# Fitting a minibinder to an archaeal riboflavin kinase

A phenylalanine stands out in this binding site on an archaeal riboflavin kinase, offering its aromatic ring from a mostly helical surface of greasy and charged side chains. A 92-residue minibinder was varied against that surface. The structures and binding effects described here were predicted by computation, not measured.

Target sequence: MPLLLELARQGTEEKFCEVSSRELAEQVDSSRQTVDRRLDQLSEANLIDRELGPEGQAIRLTSEGSHFLRSIWMNLEEVYGAPPEALELSGRVTSGMGEGSYYVGKEEYRKQFREKLGFDPYPGTFDIKLDVRSLMLKKRLEISEGIKIEGFATEERSFGDVKCFPAKIKEEEAAVVLPSRTYQEEDVIEVVSPAKIRRKYGLEDGDGVSVEVEL

Starting binder: SEKEELRAKVLDLAKEALDYLKNGKSSQEAAMLGYKFLTIFEENDPEALADDKESDEVKAIIAEIVNHPSDSPNARTVKAGARLIAAALGLN

Predicted starting complex, target first:
């Protein structure tokens, strides 16, 4: 296993973590001396920050280290992996900004959900705060074409385009929606479904949930 | 010999990476180059070339990659891979 990848698995992407060279050596099947040399080289290449202190060493990935790993892994999966039929995004139920019922309830959007996705959505969104891995996977949706729900205008305001992906959650037909104009934080996704998912499955804020998204 | 084979492998990769920085088109190519640099760094012990007099061309090309002016996301991936090799070769 690559040393840089093992460091990412230990949660070093955004903050310093205490890291034992002895334990790393066991994980990557190398000597402690080799690991220490590699860590120095990774630091010289600006892929990690490494600090030594009385309690040992602390390590984090730099932004360049994270970019390097994400660039390699995402592109290699696209080139050499079988095309994924689905992504699994995981997170926790959250109460979003409340705007989902307003725009999903508009007939101009609902008509298109019926025509393009095959269901009439409950007028509201089921919002999920993604874990870190799923936030990285969400970027694949952002670069994908998806199914376009066309924006429209009324006498009083305009409504933007919405990009959608067919999905499944708790055995329910659904879609993940990416509005061109979102008020949500980067790590929140919105899901529409003919069912009110919270009510049907008795879900509350903080409950763990997964959604399977078709690309 | 193993050193001779490693030198040739790193030289070929470095030339391909430099050509990519001048003419390259896709993020897939950049990712493959970065992965090949990472593989050499992790598996092939490029430090063996650090004091090798016959590796001056490799070192020159690696330095040229590292110092390439492009900062595009794809260029950053390729240059990060080259920086790993530069660190192993003792180039700062």
């Amino acid at each position: 296993m690559p040393l840089l990848l093992e460091l990412a698995r230990q949660g070093t992407e955004e903050k310093f973590c205490e890291v034992s060279s002895r334990e790393l050596a066991e994980q990557v099947d190398s000597s402690r001396q080799t690991v220490d040399r590699r860590l120095d080289q990774l630091s010289e290449a600006n892929l990690i920050d490494r600090e030594l202190g009385p309690e040992g060493q602390a390590i984090r990935l730099t932004s360049e280290g994270s970019h390097f790993l994400r660039s390699i892994w995402m592109n290699l999966e696209e080139v050499y992996g079988a095309p994924p039929e689905a992504l699994e995004l995981s997170g926790r139920v959250t109460s979003g900004m409340g705007e989902g019922s307003y725009y999903v309830g508009k007939e101009e959007y609902r008509k298109q959900f019926r025509e393009k996705l095959g269901f009439d959505p409950y007028p509201g969104t089921f919002d999920i705060k993604l874990d870190v891995r799923s936030l990285m996977l969400k970027k694949r949706l952002e670069i994908s074409e998806g199914i376009k729900i066309e924006g429209f205008a009324t006498e009083e305001r305009s409504f933007g385009d919405v990009k959608c992906f067919p999905a499944k959650i708790k055995e329910e037909e659904a879609a993940v929606v990416l509005p061109s104009r979102t008020y949500q934080e980067e790590d929140v996704i919105e899901v529409v479904s003919p069912a009110k998912i919270r009510r049907k499955y008795g879900l509350e804020d903080g409950d763990g949930v997964s959604v399977e998204v078709e690309l | 010999s193993e050193k001779e084979e490693l030198r040739a492998k790193v030289l070929d990769l470095a030339k391909e990476a430099l050509d990519y920085l001048k003419n390259g088109k896709s993020s897939q190519e950049a990712a493959m180059l970065g992965y090949k640099f990472l593989t050499i760094f992790e598996e092939n012990d490029p430090e063996a070339l650090a004091d090798d007099k016959e590796s001056d061309e490799v070192k020159a090309i690696i330095a040229e990659i590292v110092n390439h002016p492009s900062d595009s996301p794809n260029a950053r991936t390729v240059k990060a891979g080259a920086r790993l090799i530069a660190a192993a070769l003792g180039l700062n």

That phenylalanine is target F68. At the start, binder L38 on helix 2 and T77, A80 and L84 on helix 5 all rested against it, while binder E47 and R76 formed salt bridges to target R37 and E64, respectively. Each design was made from the best one so far, called the template, and compared with it.

Design 1. Our model estimated that A31V/L84N greatly diminished binding. In the template, binder A31 lay against target N75, and binder L84 nestled among target L42, A45, L47 and F68. The variant could not be placed reliably. A polar amide probably suits that greasy patch poorly, although this design did not separate the two changes.

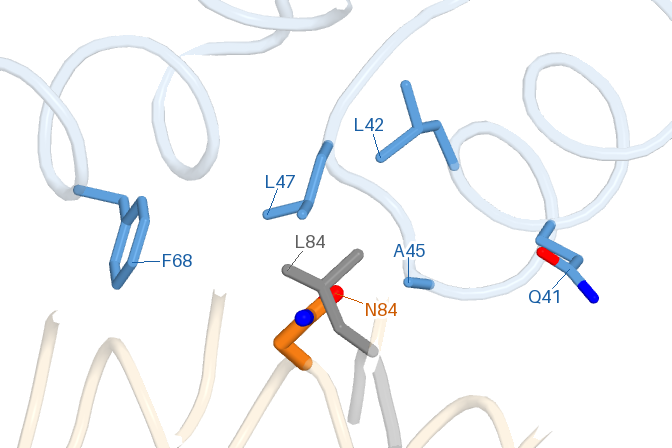
Binder change L84N is shown with the old side chain in gray, the new one in orange, and target Q41, L42, A45, L47 and F68 in blue. Each close-up shows one of several predicted models, with close polar atoms joined by dashes; some don't hold up in repeat predictions, and the text doesn't count them.

Design 2. Introduced into the binder, A80M/N92Q gave a predicted affinity that was severely compromised. Methionine kept the alanine's contact with target F68 and also reached L47 and E64, but binder R83 stopped resting on target A45. The glutamine at the binder's tail only grazed target E44. The longer side chain at 80 may have crowded the interface despite its added contacts.

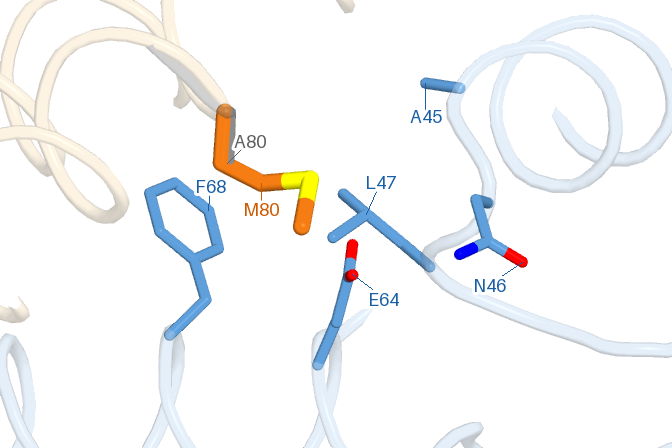
A80M is shown near target L47, E64 and F68, with the old binder laid onto the new pose.

Design 3. From what the model said, M32L/L38G/D45E/L84E likely diminished binding sharply. No dependable complex emerged. Binder M32 and D45 had made no steady contact, whereas L38 and L84 had both leaned on target F68. Removing one leucine's side chain and putting a charge in place of the other plausibly undid that hydrophobic packing.

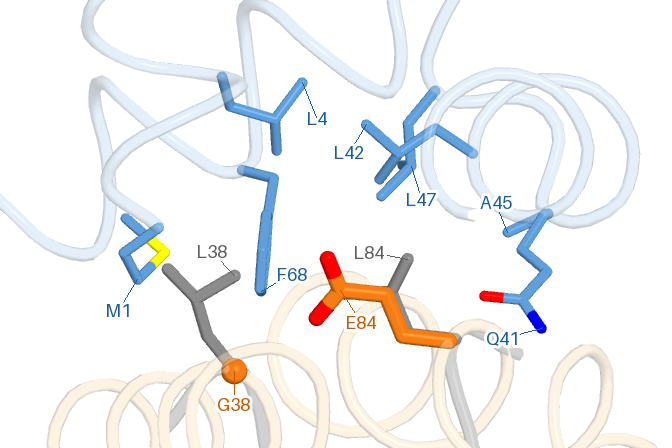
L84E and L38G are shown with target L4, L42, A45, L47 and F68.

Design 4. Relative to the template, Q28R/L84N seemed to strongly disfavor complex formation in the model. Binder Q28, on helix 2, had only brushed target N75, and the variant had no trustworthy pose to inspect. Asparagine again replaced a well-packed leucine, making position 84 the likelier culprit.

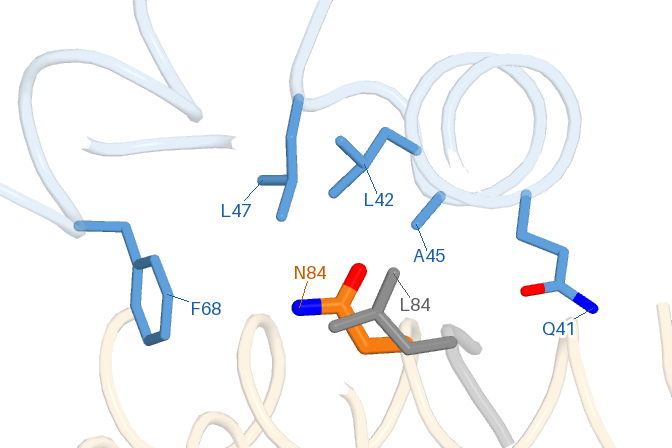
L84N is shown among target Q41, L42, A45, L47 and F68.

Design 5. With Q28R/N92M, predicted binding held steady. Binder R28 gained a backbone hydrogen bond with target N75 and lay against V79, while binder M92 skimmed target E44. These contacts brought no clear benefit, so the starting binder remained the template. The apparent tolerance of Q28R also pointed to L84N as the trouble in design 4.

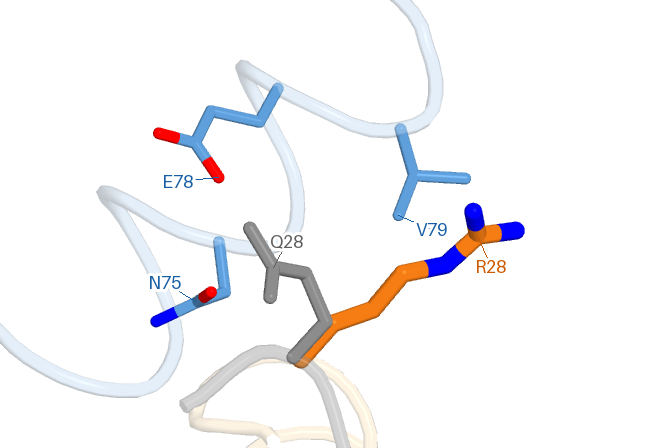
Q28R is shown beside target N75, E78 and V79.

Design 6. Computed binding strength for the E42R/R83Q variant seemed far lower than for the template. Binder E42, on helix 2, had sat against target P2 and L3 and hydrogen-bonded to the L3 backbone. Binder R83, on helix 5, had bonded to the backbone of target A45. The variant found no reliable placement. Arginine's side chain cannot accept a hydrogen bond as glutamate's does, but either change could have been responsible.

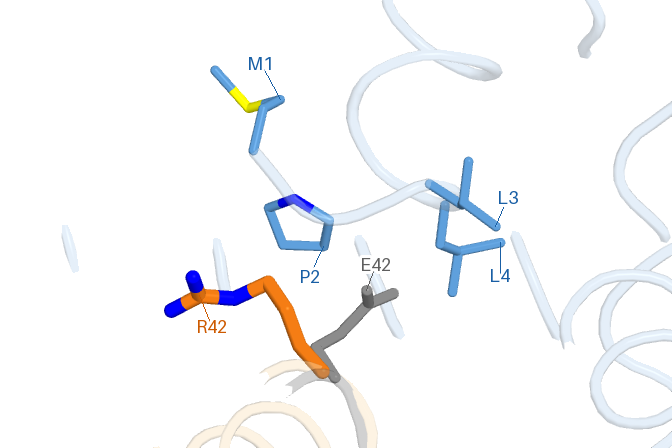
E42R is shown with target M1, P2, L3 and L4.

Design 7. Our model estimated that Q28N/E42P diminished binding. Binder N28 made a backbone hydrogen bond with target N75, while the proline kept contact with target P2 but lost L3. Binder F41 slipped off target Q41 and L42, and a new salt bridge from binder D45 to target R38 apparently did not compensate. Proline, which lacks a backbone NH, may have disturbed the end of helix 2.

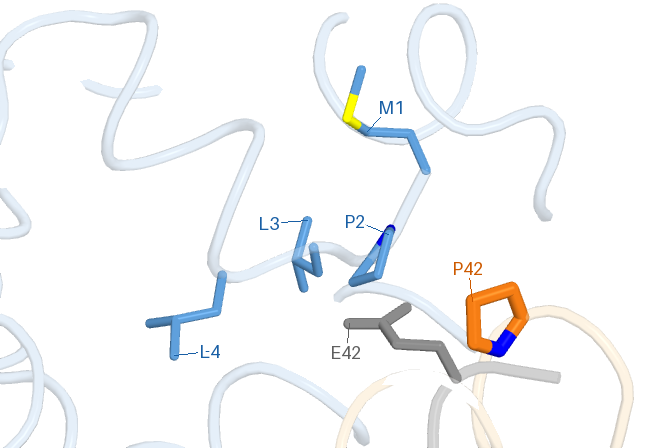
E42P is shown next to target M1, P2, L3 and L4.

Design 8. Introduced together, A31V/M32L/F41P/L84I gave a compromised predicted affinity. Binder V31 reached target S71 and I72 as well as N75, and binder L32 stayed out of contact. Without its ring, binder position 41 kept target R38 but lost Q41 and L42, while binder I84 held target L42 and L47 but lost A45 and F68. The whole pose shifted, so blame was hard to assign.

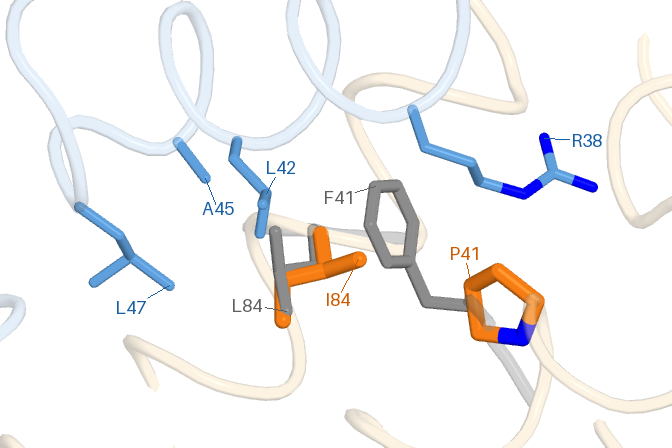
L84I and F41P are shown with target R38, L42, A45 and L47, with the old binder laid onto the new pose.

Design 9. From what the model said, Y35F/F41W/A80S/I85L likely enhanced binding. Binder F35 touched target L76 in addition to I72. Binder W41 stayed against target R38 and L42, adding a backbone hydrogen bond with R38 and a hydrogen bond to Q41. Tryptophan offers both a broad ring and an NH donor, which may suit this partly polar patch. Binder S80 still met target F68 and binder L85 made no steady contact, though L84 lost some packing and R83 its hydrogen bond. All four changes entered the new template, sharing the credit.

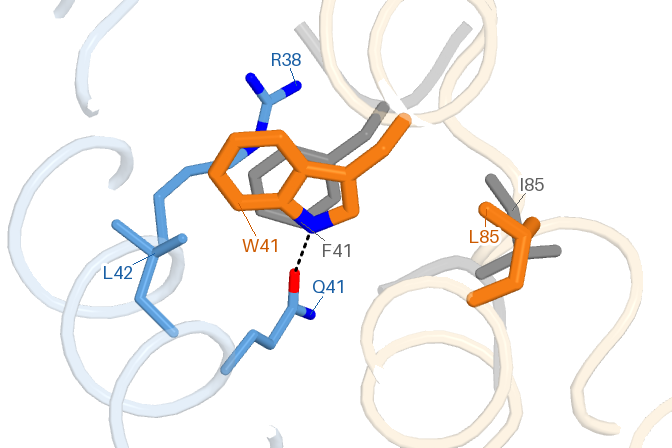
F41W and I85L are shown with target R38, Q41 and L42.

Design 10. Relative to the new template, R76Y/G81K/A87E/A88S seemed to strongly disfavor the modelled complex, which had no dependable pose. All four changes lay on helix 5. Tyrosine could not preserve the salt bridge to target E64, and long, charged side chains replaced small ones facing target F68 and Q41. Lost charge pairing and crowding were both plausible causes.

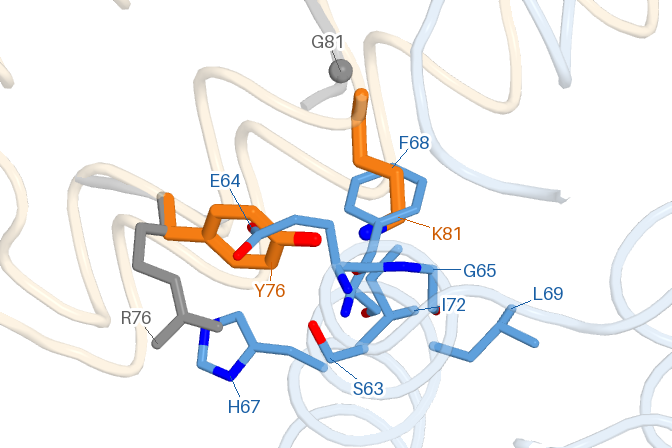
R76Y and G81K are shown near target E64, H67 and F68, with the variant laid onto the earlier design's pose.

Design 11. With R76H/A87G, predicted binding weakened. Histidine hydrogen-bonded to target E64 but gave up the arginine's salt bridge and its contact with target H67. Glycine lost the alanine's packing against target Q41 and only grazed E44. A shorter, mostly neutral histidine is probably a poorer partner for glutamate, and glycine may also have loosened the helix.

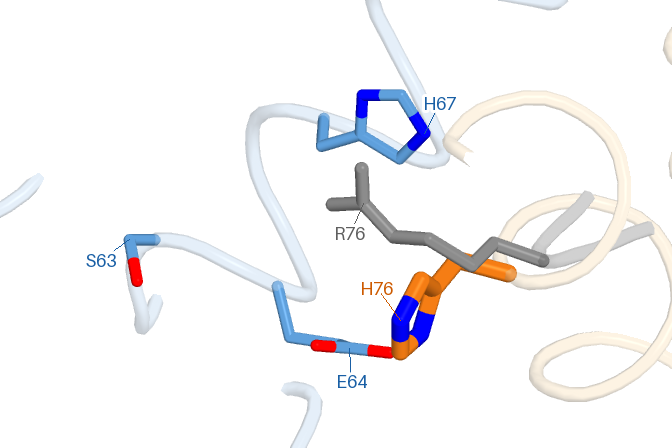
R76H is shown with target S63, E64 and H67.

Design 12. Predicted binding strength for the L38F/E42G variant seemed lower than for the template. Binder F38 reached target L4 as well as F68. Glycine, however, surrendered the glutamate's hydrogen bond to the target L3 backbone and the salt bridge it made with target R38 in this template. That loss may have outweighed the added packing, or the larger ring may itself have fitted poorly.

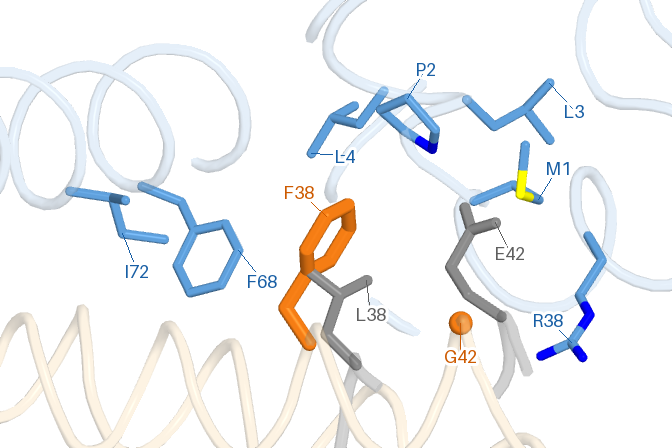
E42G and L38F are shown with target P2, L3, L4, R38 and F68.

Design 13. Our model estimated that G34A/L38A boosted binding. Binder A34 settled against target F68 and I72, which glycine had only skimmed, while A38, a turn along helix 2, kept only light contacts. Binder W41 now reached target L4 and packed against Q41, and binder E42 rested on target L3. Redistributing bulk may have let the helix seat more closely, and alanine also favors helices more than glycine does. Both changes were carried forward.

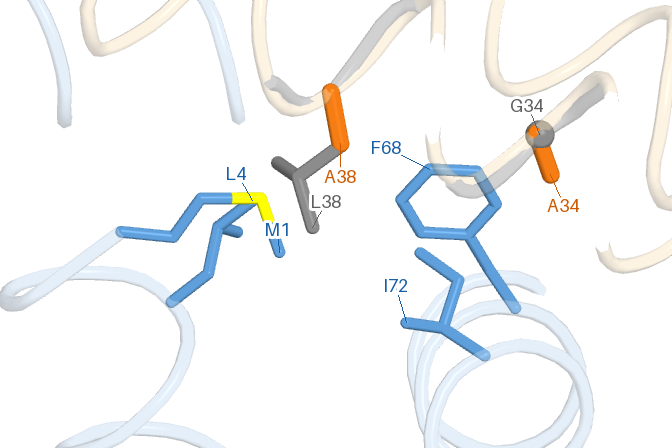
L38A and G34A are shown with target M1, L4, F68 and I72, with the old binder laid onto the new pose.

Design 14. Introduced into this template, E42D/A88V gave a much poorer predicted affinity. Binder E42 had hydrogen-bonded to the backbone of target L3 and L4, whereas aspartate retained only a backbone hydrogen bond with target R38. Binder V88 pressed against target Q41, which alanine had barely reached. Aspartate has the same charge but is one carbon shorter, suggesting that reach matters, although the valine may have contributed.

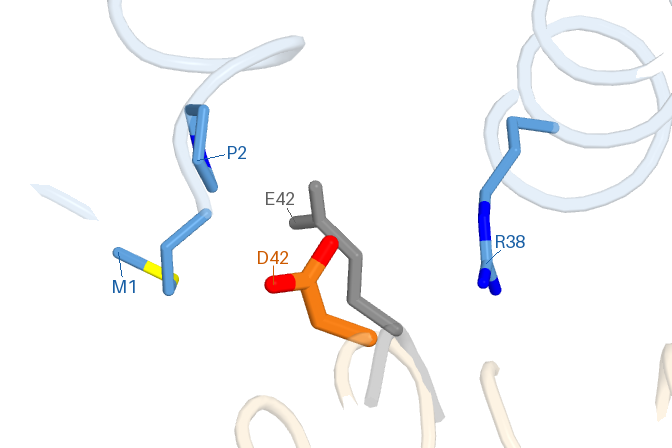
E42D is shown with target M1, P2 and R38, with the old binder laid onto the new pose.

Design 15. From what the model said, E42M/P73L likely diminished binding by a large margin. Methionine lay against target M1 and P2 but made none of the glutamate's hydrogen bonds. On helix 5, binder L73 lost the backbone hydrogen bond that proline had made with target H67. Length without a carboxylate seemed insufficient at 42, though both losses could have mattered.

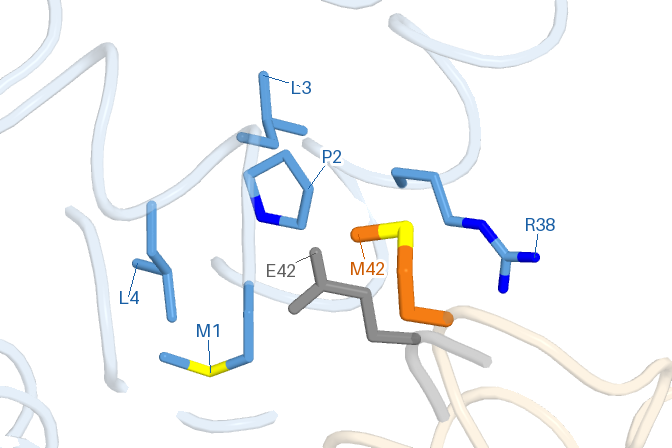
E42M is shown with target M1, P2, L3, L4 and R38.

Design 16. Relative to the template, Q28E/M32G seemed to favor complex formation in the model. Neither new residue touched the target steadily, and the contact binder M32 had by then made with target V132 disappeared. Binder F35 gained target N75, V79 and Y80, while binder A34 lost target I72. Removing methionine may have freed the nearby ring to settle, but direct contacts did not explain the gain. Both changes were kept.

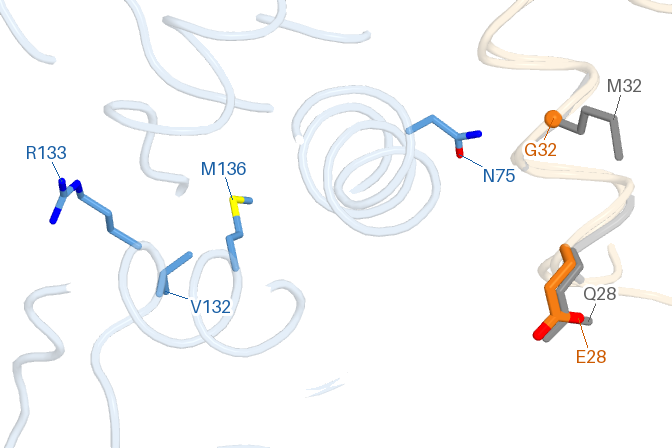
M32G and Q28E are shown with target N75, V132, R133 and M136.

Design 16 was the best overall. It carried Q28E/M32G/G34A/Y35F/L38A/F41W/A80S/I85L and was predicted to bind far better than the start, with a confidently modelled interface.

Final binder: SEKEELRAKVLDLAKEALDYLKNGKSSEEAAGLAFKFATIWEENDPEALADDKESDEVKAIIAEIVNHPSDSPNARTVKSGARLLAAALGLN

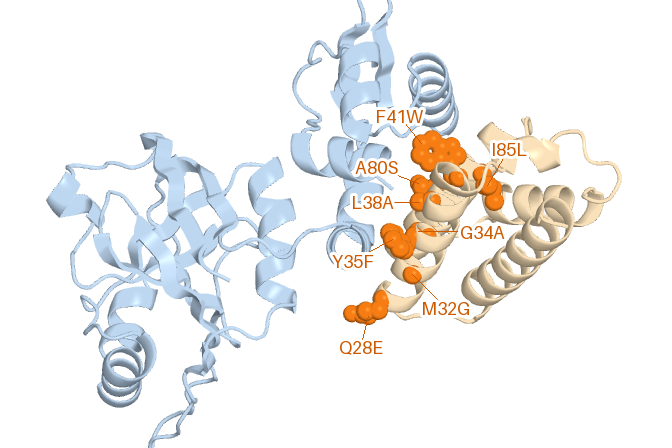
The final complex is shown with the target in pale blue, the binder in pale orange and the side chains that differ from the start as orange spheres.

So what does this target want? On binder helix 2, the predictions favor phenylalanine at 35 against target I72, L76, V79 and Y80, tryptophan at 41 among target L4, R38, Q41 and L42, and small alanines at 34 and 38 near target F68. They also favor glutamate at 42, bonded to the backbone of target L3 and L4. Every design that replaced it fared worse.

On helix 5, they favor leucine at 84 in the hydrophobic patch, arginine at 76 opposite target E64, and small residues at 80 and 87. Binder P73, T77 and R83 supply hydrogen bonds, and E47 on helix 3 pairs with target R37 and R38.

The predictions argue against polar or charged residues at 84, proline at 41 or 42, and bulk at 80 or 81. Because the changes always came in groups, each of these preferences remains an inference.